# Side-chain changes in a minibinder against a DUF4166 protein

The target is a DUF4166 domain-containing protein from Vannielia litorea.

Target sequence: MTSPFAEALGADFTRLPPAVQALHAGPGRWAGQAEVTRGSHPLARLGLALGHFPPAGRGPVTVEIAPEGQGEAWVRRFGTHEMRSHIAPGPVERIGAITVALRLTADPEGISIAIDSTRAFGLPIPGWLAPRSISREGVDAQGRFTFDIGARLPGGALLIRYTGWLAPA

Starting binder sequence: DDDYYDDDDDDDYDDEIYEEAERMMKKIRRLLDRYRREAAGSSDEDEIERAYRRFLRNALRVFLAFVEEMN

Co-folded model of the target and the binder:
Amino acid sequence: MTSPFAEALGADFTRLPPAVQALHAGPGRWAGQAEVTRGSHPLARLGLALGHFPPAGRGPVTVEIAPEGQGEAWVRRFGTHEMRSHIAPGPVERIGAITVALRLTADPEGISIAIDSTRAFGLPIPGWLAPRSISREGVDAQGRFTFDIGARLPGGALLIRYTGWLAPA
Amino acid sequence: DDDYYDDDDDDDYDDEIYEEAERMMKKIRRLLDRYRREAAGSSDEDEIERAYRRFLRNALRVFLAFVEEMN
């Protein structure tokens, strides 16, 4: 079964760096290091709570990816904190109470991830309040999968940002 | 090693915010459903517009009450 990211990218997926292709090749276990920055704006605190986003800091991270329905369950652990999401074809990702429709763009160095729409508790969030993605996946000089995933509120205040790398566990 | 994440207070506070937000969104969903029923039951565009404005006003009140509760 093709991962939702690979399915959405089609032929463009095969031109991505090997580490990015491997991460999105389907079920697997990954481990690495991450740094997490949380926004401090009151609306950012709301979003952080709704998504069960990780605490700020730096340390070990693991990602387990497994089949779930027509998509994948992603279990990210930042230290002892678990952030669970489901990525369905589209791709559409559910993170806690938040659901985002994603738009992916590939280039030779990685994937840029944009948000087309956001729902909370199943209700659509109007565009003037919805988060903006600042997200990219790629590779570092050592050939490891890297992530720089985050979002800002429309006024520019940070919601969340987590950056780091992963290697096969 | 100095690696770790600072999660002592955030988990409890986030849980409280999550629960209050869920209650708020249930109220907003009920307001939206009411608007949808009123709009579907009318052929008068002015009645539909007034119903929509009531929905927006009431939804805003619910949101502002949530914000005040969380301060």

All structures and binding effects described here are computed, and none has been measured.

## The binder's N-terminal loop and first helix

Round 1 puts glutamate in place of Asp7 and proline in place of Glu22 in the binder, a pair strongly disfavored by the calculation. In the starting design, loop residue Asp7 lies against target Pro55, and Glu22, in the first helix, against target Phe121. The variant cannot be placed reliably on the target. Proline lacks a backbone NH and may disrupt the helix, although its effect is not tested separately.

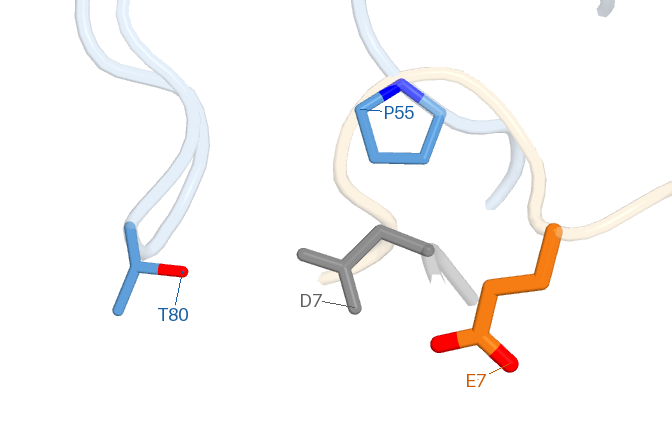
Glutamate in place of binder Asp7, overlaid on the earlier pose near target Pro55 and Thr80, with the old side chain gray, the new one orange and target residues blue. In every panel, a dashed line is a polar contact in that particular model; the discussion ignores those that don't recur across predictions.

With threonine in place of Asp10, round 2 ranks about level with the starting design, which remains the current lead. Asp10, in the first helix, forms salt bridges with target Arg38 and Arg45, whereas threonine only grazes Arg38 and Pro55. Binder Asp14 also loses its bridge to Arg45. These charge pairs appear dispensable, perhaps because water competes well for them.

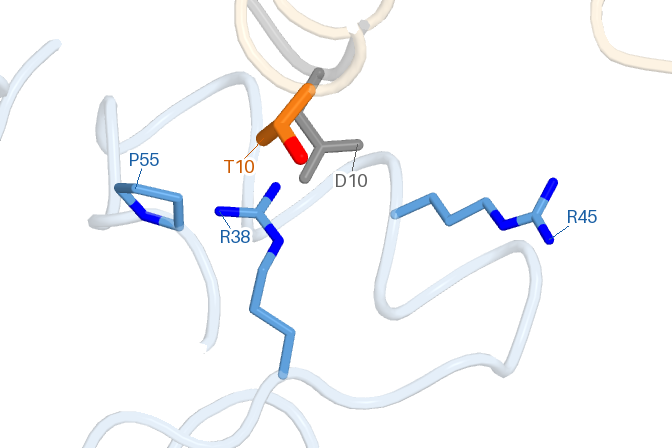
Threonine in place of binder Asp10, with target Arg38, Arg45 and Pro55.

Round 3 combines threonine in place of Asp10 with phenylalanine in place of Met25, and ranks higher. Thr10 gives up the salt bridges and rests on target Pro55. Further along the helix, Phe25 keeps the methionine's contacts with target Phe121 and Leu123 and adds Ala120. Since threonine alone makes little difference, the gain probably comes from the ring, which offers this nonpolar patch a broad, rigid surface. Both changes enter the current lead.

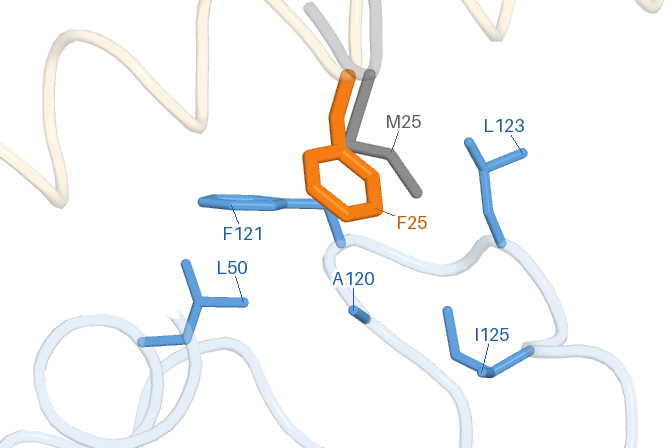
Phenylalanine in place of binder Met25, with target Leu50, Ala120, Phe121, Leu123 and Ile125.

Glutamate in place of Asp11, in round 4, leaves the ranking essentially unchanged. Either acid hydrogen-bonds from the first helix to target His81, so the extra methylene seems to be tolerated without benefit. The current lead keeps Asp11.

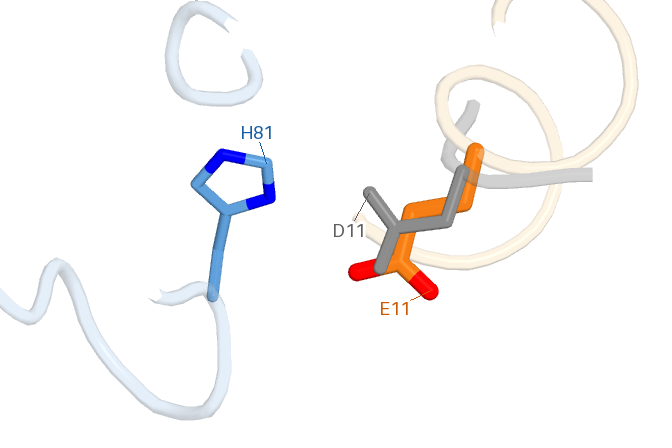
Glutamate in place of binder Asp11, with target His81.

## Backbone pairing and the neighboring helix positions

Round 5 introduces phenylalanine in place of Tyr4 and lysine in place of Glu22. The calculation shows no clear preference, and neither is kept. Phe4 no longer leans on target Arg58 as the tyrosine does, but the hydrogen bond between their backbones survives. Lys22 meets target Phe121 just as glutamate does, suggesting that this contact depends little on charge.

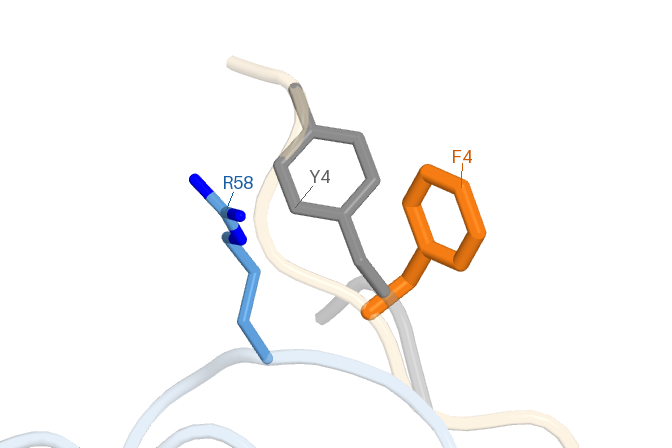
Phenylalanine in place of binder Tyr4, with target Arg58.

In round 6, alanine in place of Asp7 and proline in place of Asp14 rank far lower than the current lead. Asp7 now has no stable contact to lose, but Asp14 forms a salt bridge with target Arg38 and sits against Ala49. No dependable pose emerges for the variant. A helical proline is again the likely cause, here also removing a charge pair, though both proline variants alter Asp7 as well.

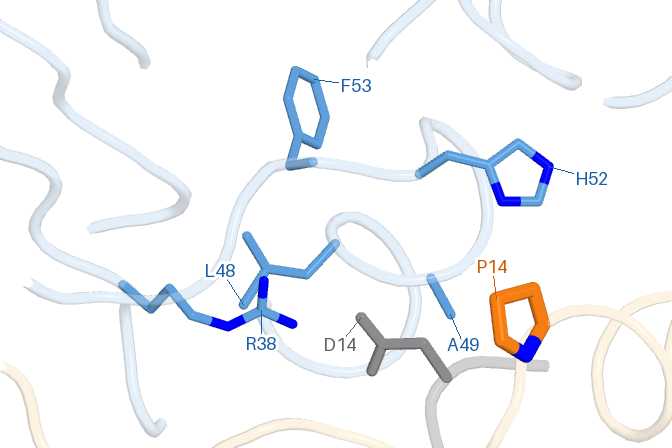
Proline in place of binder Asp14, overlaid on the earlier pose near target Arg38, Ala49, His52 and Phe53.

Glutamine in place of Tyr4 and aspartate in place of Ile17, in round 7, are together disfavored by the calculation. Gln4, like Phe4, retains only the backbone bond to target Arg58. Ile17 covers target Leu46 and Ala49, while Asp17 pairs with Arg45 instead. Binder Asp9 gains contacts with target Arg38 and Pro55, but binder Asp11, Tyr13 and Asp14 lose theirs with target His81, Arg45 and Ala49, respectively. The new polar contacts plausibly fail to repay the lost hydrophobic packing, although neither change is isolated.

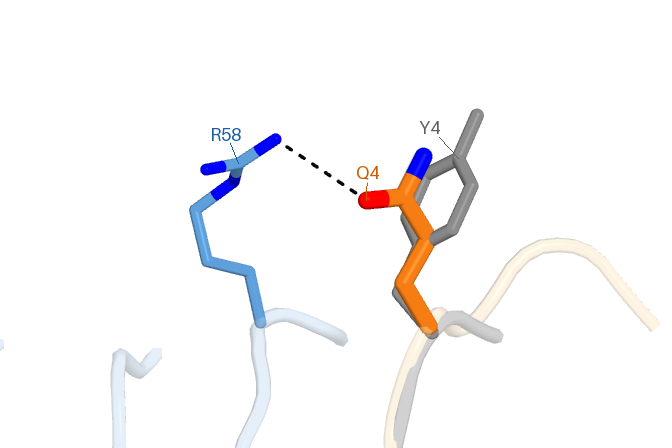
Glutamine in place of binder Tyr4, with target Arg58.

Round 8, with leucine in place of Asp3 and alanine in place of Asp6, ranks alongside the current lead and is not adopted. Both sit in the binder's loop. Asp3 brushes target Arg58, Pro60, Gly79 and Thr80, and leucine brushes only Arg58. Ala6 preserves the hydrogen bond to target Ala56, which joins main-chain atoms and so needs no carboxylate.

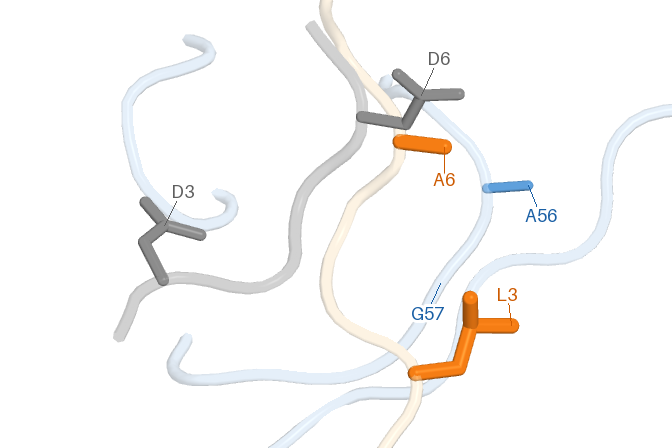
Leucine in place of binder Asp3 and alanine in place of Asp6, with the old binder overlaid on the new pose near target Ala56 and Gly57.

For round 9, aspartate in place of both Tyr5 and Tyr13 has little effect on the ranking, and the tyrosines stay. Tyr5 lies across target Val36, Gly57 through Pro60, Phe78 and Gly79, and hydrogen-bonds to the backbone of Gly59 and Pro60. Asp5 makes only a backbone bond to target Ala56, and Asp13 abandons the tyrosine's contact with target Arg45. The pose also shifts. Binder Asp3 replaces Tyr4 as the partner of target Arg58, Asp5 takes over the role of Asp6, Asp2 reaches target Pro60, and Thr10 leaves target Pro55. This slip in register may compensate for the lost rings.

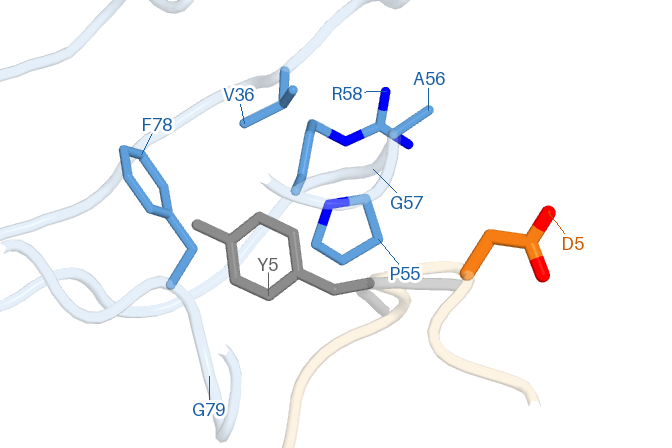
Aspartate in place of binder Tyr5, with target Val36, Pro55 through Arg58, Phe78 and Gly79.

## The helices and the target's nonpolar surface

Tryptophan in place of Tyr18, the change in round 10, is strongly disfavored by the calculation. From the first helix, the tyrosine sits among target Leu50, His52, Ala97 and Phe121. Tryptophan keeps these neighbors and adds Gly96, while binder Ile17 and Phe25 reach target Arg45 and Ile125, respectively. The contacts do not explain the drop, though the larger indole may fit this site poorly.

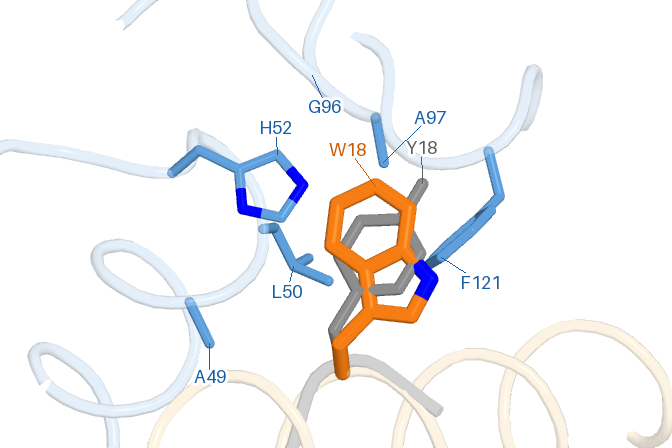
Tryptophan in place of binder Tyr18, with target Leu50, His52, Gly96, Ala97 and Phe121.

Round 11 puts leucine in place of both Phe63 and Val67 in the second helix, and the calculation favors the pair. Phe63 rests on target Leu43, whereas Leu63 only skims Leu43, Leu46 and Leu129. Val67 makes no lasting contact, but the longer Leu67 reaches target Pro42 and Leu43. Binder Tyr13 loses its contact with target Arg45. Moving bulk along the helix may improve the fit to this hydrophobic face, but neither change can be credited alone. Both join the current lead.

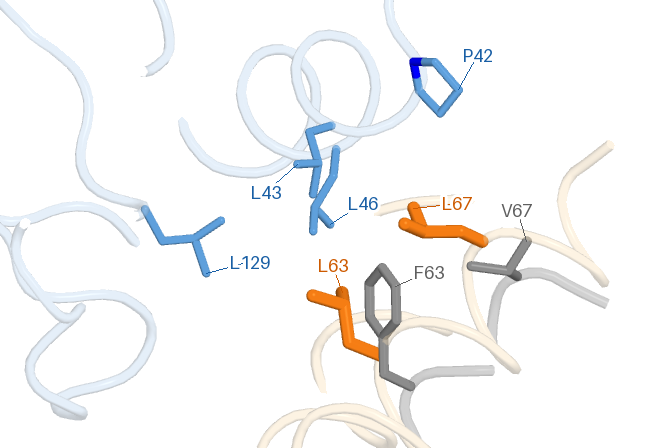
Leucine in place of binder Phe63 and Val67, with target Pro42, Leu43, Leu46 and Leu129.

The round 12 variant, with glycine in place of Phe25, ranks lower. The ring spans target Leu50, Ala120, Phe121 and Leu123, while glycine scarcely reaches Leu123. A new contact between binder Leu63 and target Leu129 does not offset this. Together with the methionine comparison, the result suggests that this patch rewards nonpolar bulk, and glycine may also loosen the helix.

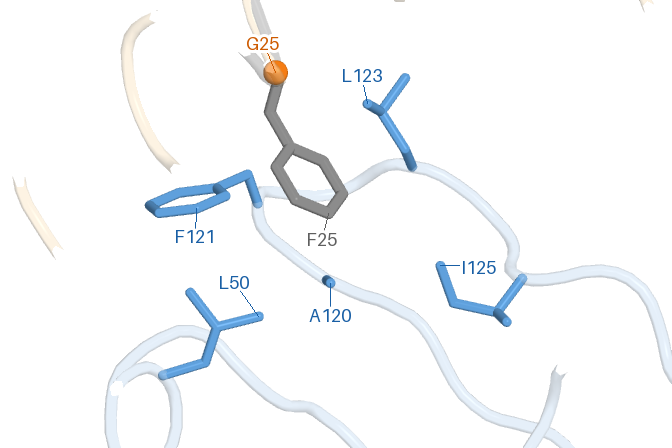
Glycine in place of binder Phe25, with target Leu50, Ala120, Phe121, Leu123 and Ile125.

Valine in place of Ile28, in round 13, is neither favored nor disfavored. Both branched side chains reach target Leu123 from the first helix, so the extra carbon appears unimportant. Binder Tyr13 regains its contact with target Arg45. Ile28 stays in the current lead.

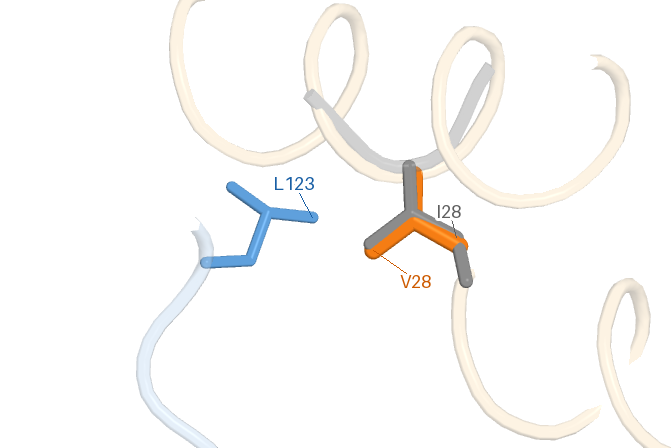
Valine in place of binder Ile28, with target Leu123.

## Polar side chains at the interface

Round 14 tries arginine in place of Glu19 and aspartate in place of Asn71, with no appreciable movement in rank. Position 19, in the first helix, makes no steady contact with either side chain. At the binder's C-terminus, Asp71 forms a salt bridge with target Arg45, where asparagine has no stable partner. Pairing with this arginine again seems to be worth little, and neither change is retained.

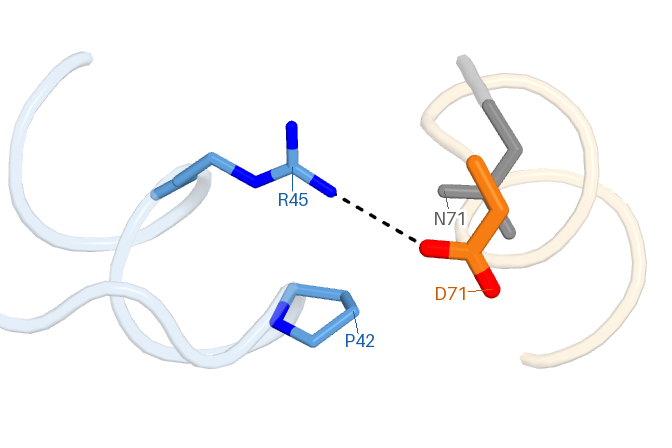
Aspartate in place of binder Asn71, with target Pro42 and Arg45.

Glutamate in place of Asp11 returns in round 15 and ranks about even with the current lead. It preserves the hydrogen bond to target His81 and now also lies against that residue. The added contact brings no clear predicted benefit, so aspartate remains.

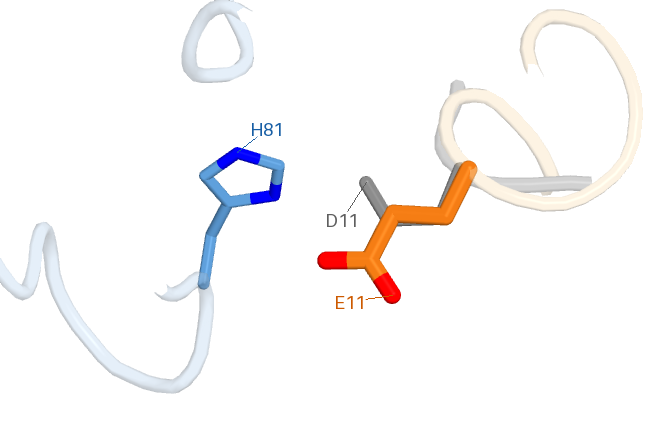
Glutamate in place of binder Asp11, with target His81.

## The target loop around Leu123

In round 16, tyrosine in place of Leu32 is favored by the calculation. The leucine, in the first helix, makes only glancing contact with target Leu123, while tyrosine settles against both Leu123 and Pro124. Binder Leu60 also engages target Trp128, and binder Asp3 loses contact with target Gly59. Aromatic rings stack well on proline, and the longer reach probably extends the hydrophobic interface. This variant becomes the current lead.

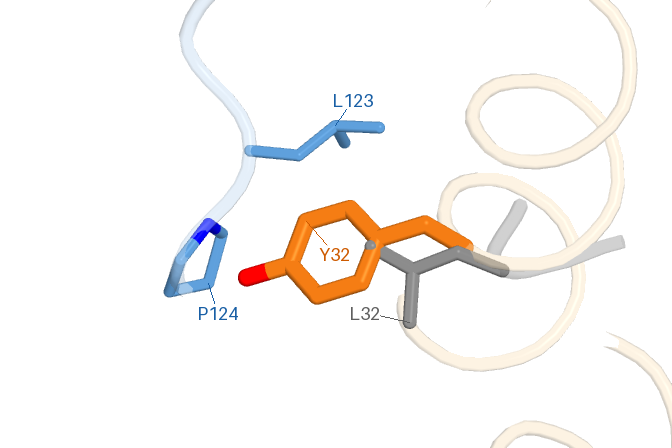
Tyrosine in place of binder Leu32, with target Leu123 and Pro124.

Threonine in place of Ile28 and lysine in place of Tyr32, in round 17, rank lower. Thr28 still meets target Leu123, but brings a hydroxyl to a nonpolar contact. Lys32 only brushes target Leu123 and Pro124, and binder Leu60 loses target Trp128. Removing the ring probably undoes the previous gain, although threonine may share the cost.

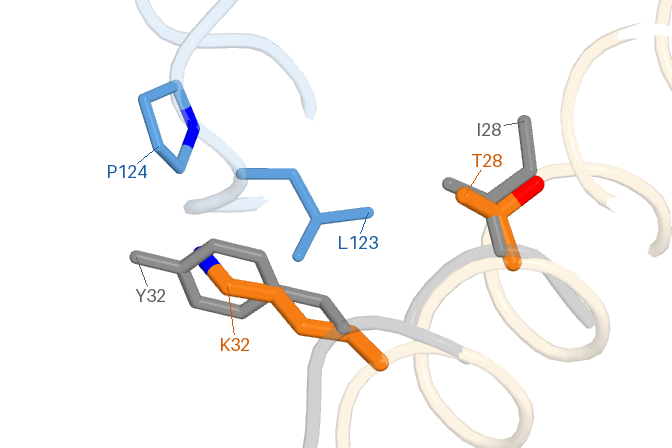
Lysine in place of binder Tyr32 and threonine in place of Ile28, with target Leu123 and Pro124.

## What the target asks of a binder

The best design is the round 16 variant, which carries Thr10, Phe25, Tyr32, Leu63 and Leu67. It ranks far higher than the starting design, and its interface is predicted with confidence.

Final binder sequence: DDDYYDDDDTDDYDDEIYEEAERMFKKIRRLYDRYRREAAGSSDEDEIERAYRRFLRNALRVLLAFLEEMN

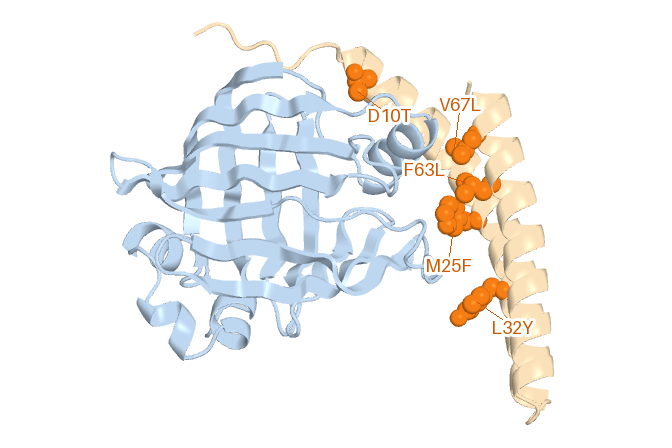
The final complex, with the target pale blue, the binder pale orange and side chains that differ from the start as orange spheres.

The predictions favor broad hydrophobic contact from both binder helices. Phenylalanine at position 25 and tyrosine at 32 suit the target surface from Ala120 to Pro124, supported by isoleucine or valine at 28. Tyrosine is preferred to tryptophan at 18, and a nonpolar residue appears best at 17, opposite target Leu46 and Ala49. On the second helix, leucines at 63 and 67 are favored as a pair, with Leu67, Phe66 and Met70 together covering target Pro42, Leu43 and Leu46.

The binder's loop pairs with target Ala56 and Arg58 through its backbone and tolerates varied side chains. Binder Asp14 retains a salt bridge with target Arg38, and either acid at 11 serves target His81, but extra bridges to target Arg45 bring no evident predicted gain. The calculations argue against glycine at 25 and, less directly because the changes come in pairs, against proline within the first helix and polar or charged residues at 17, 28 and 32.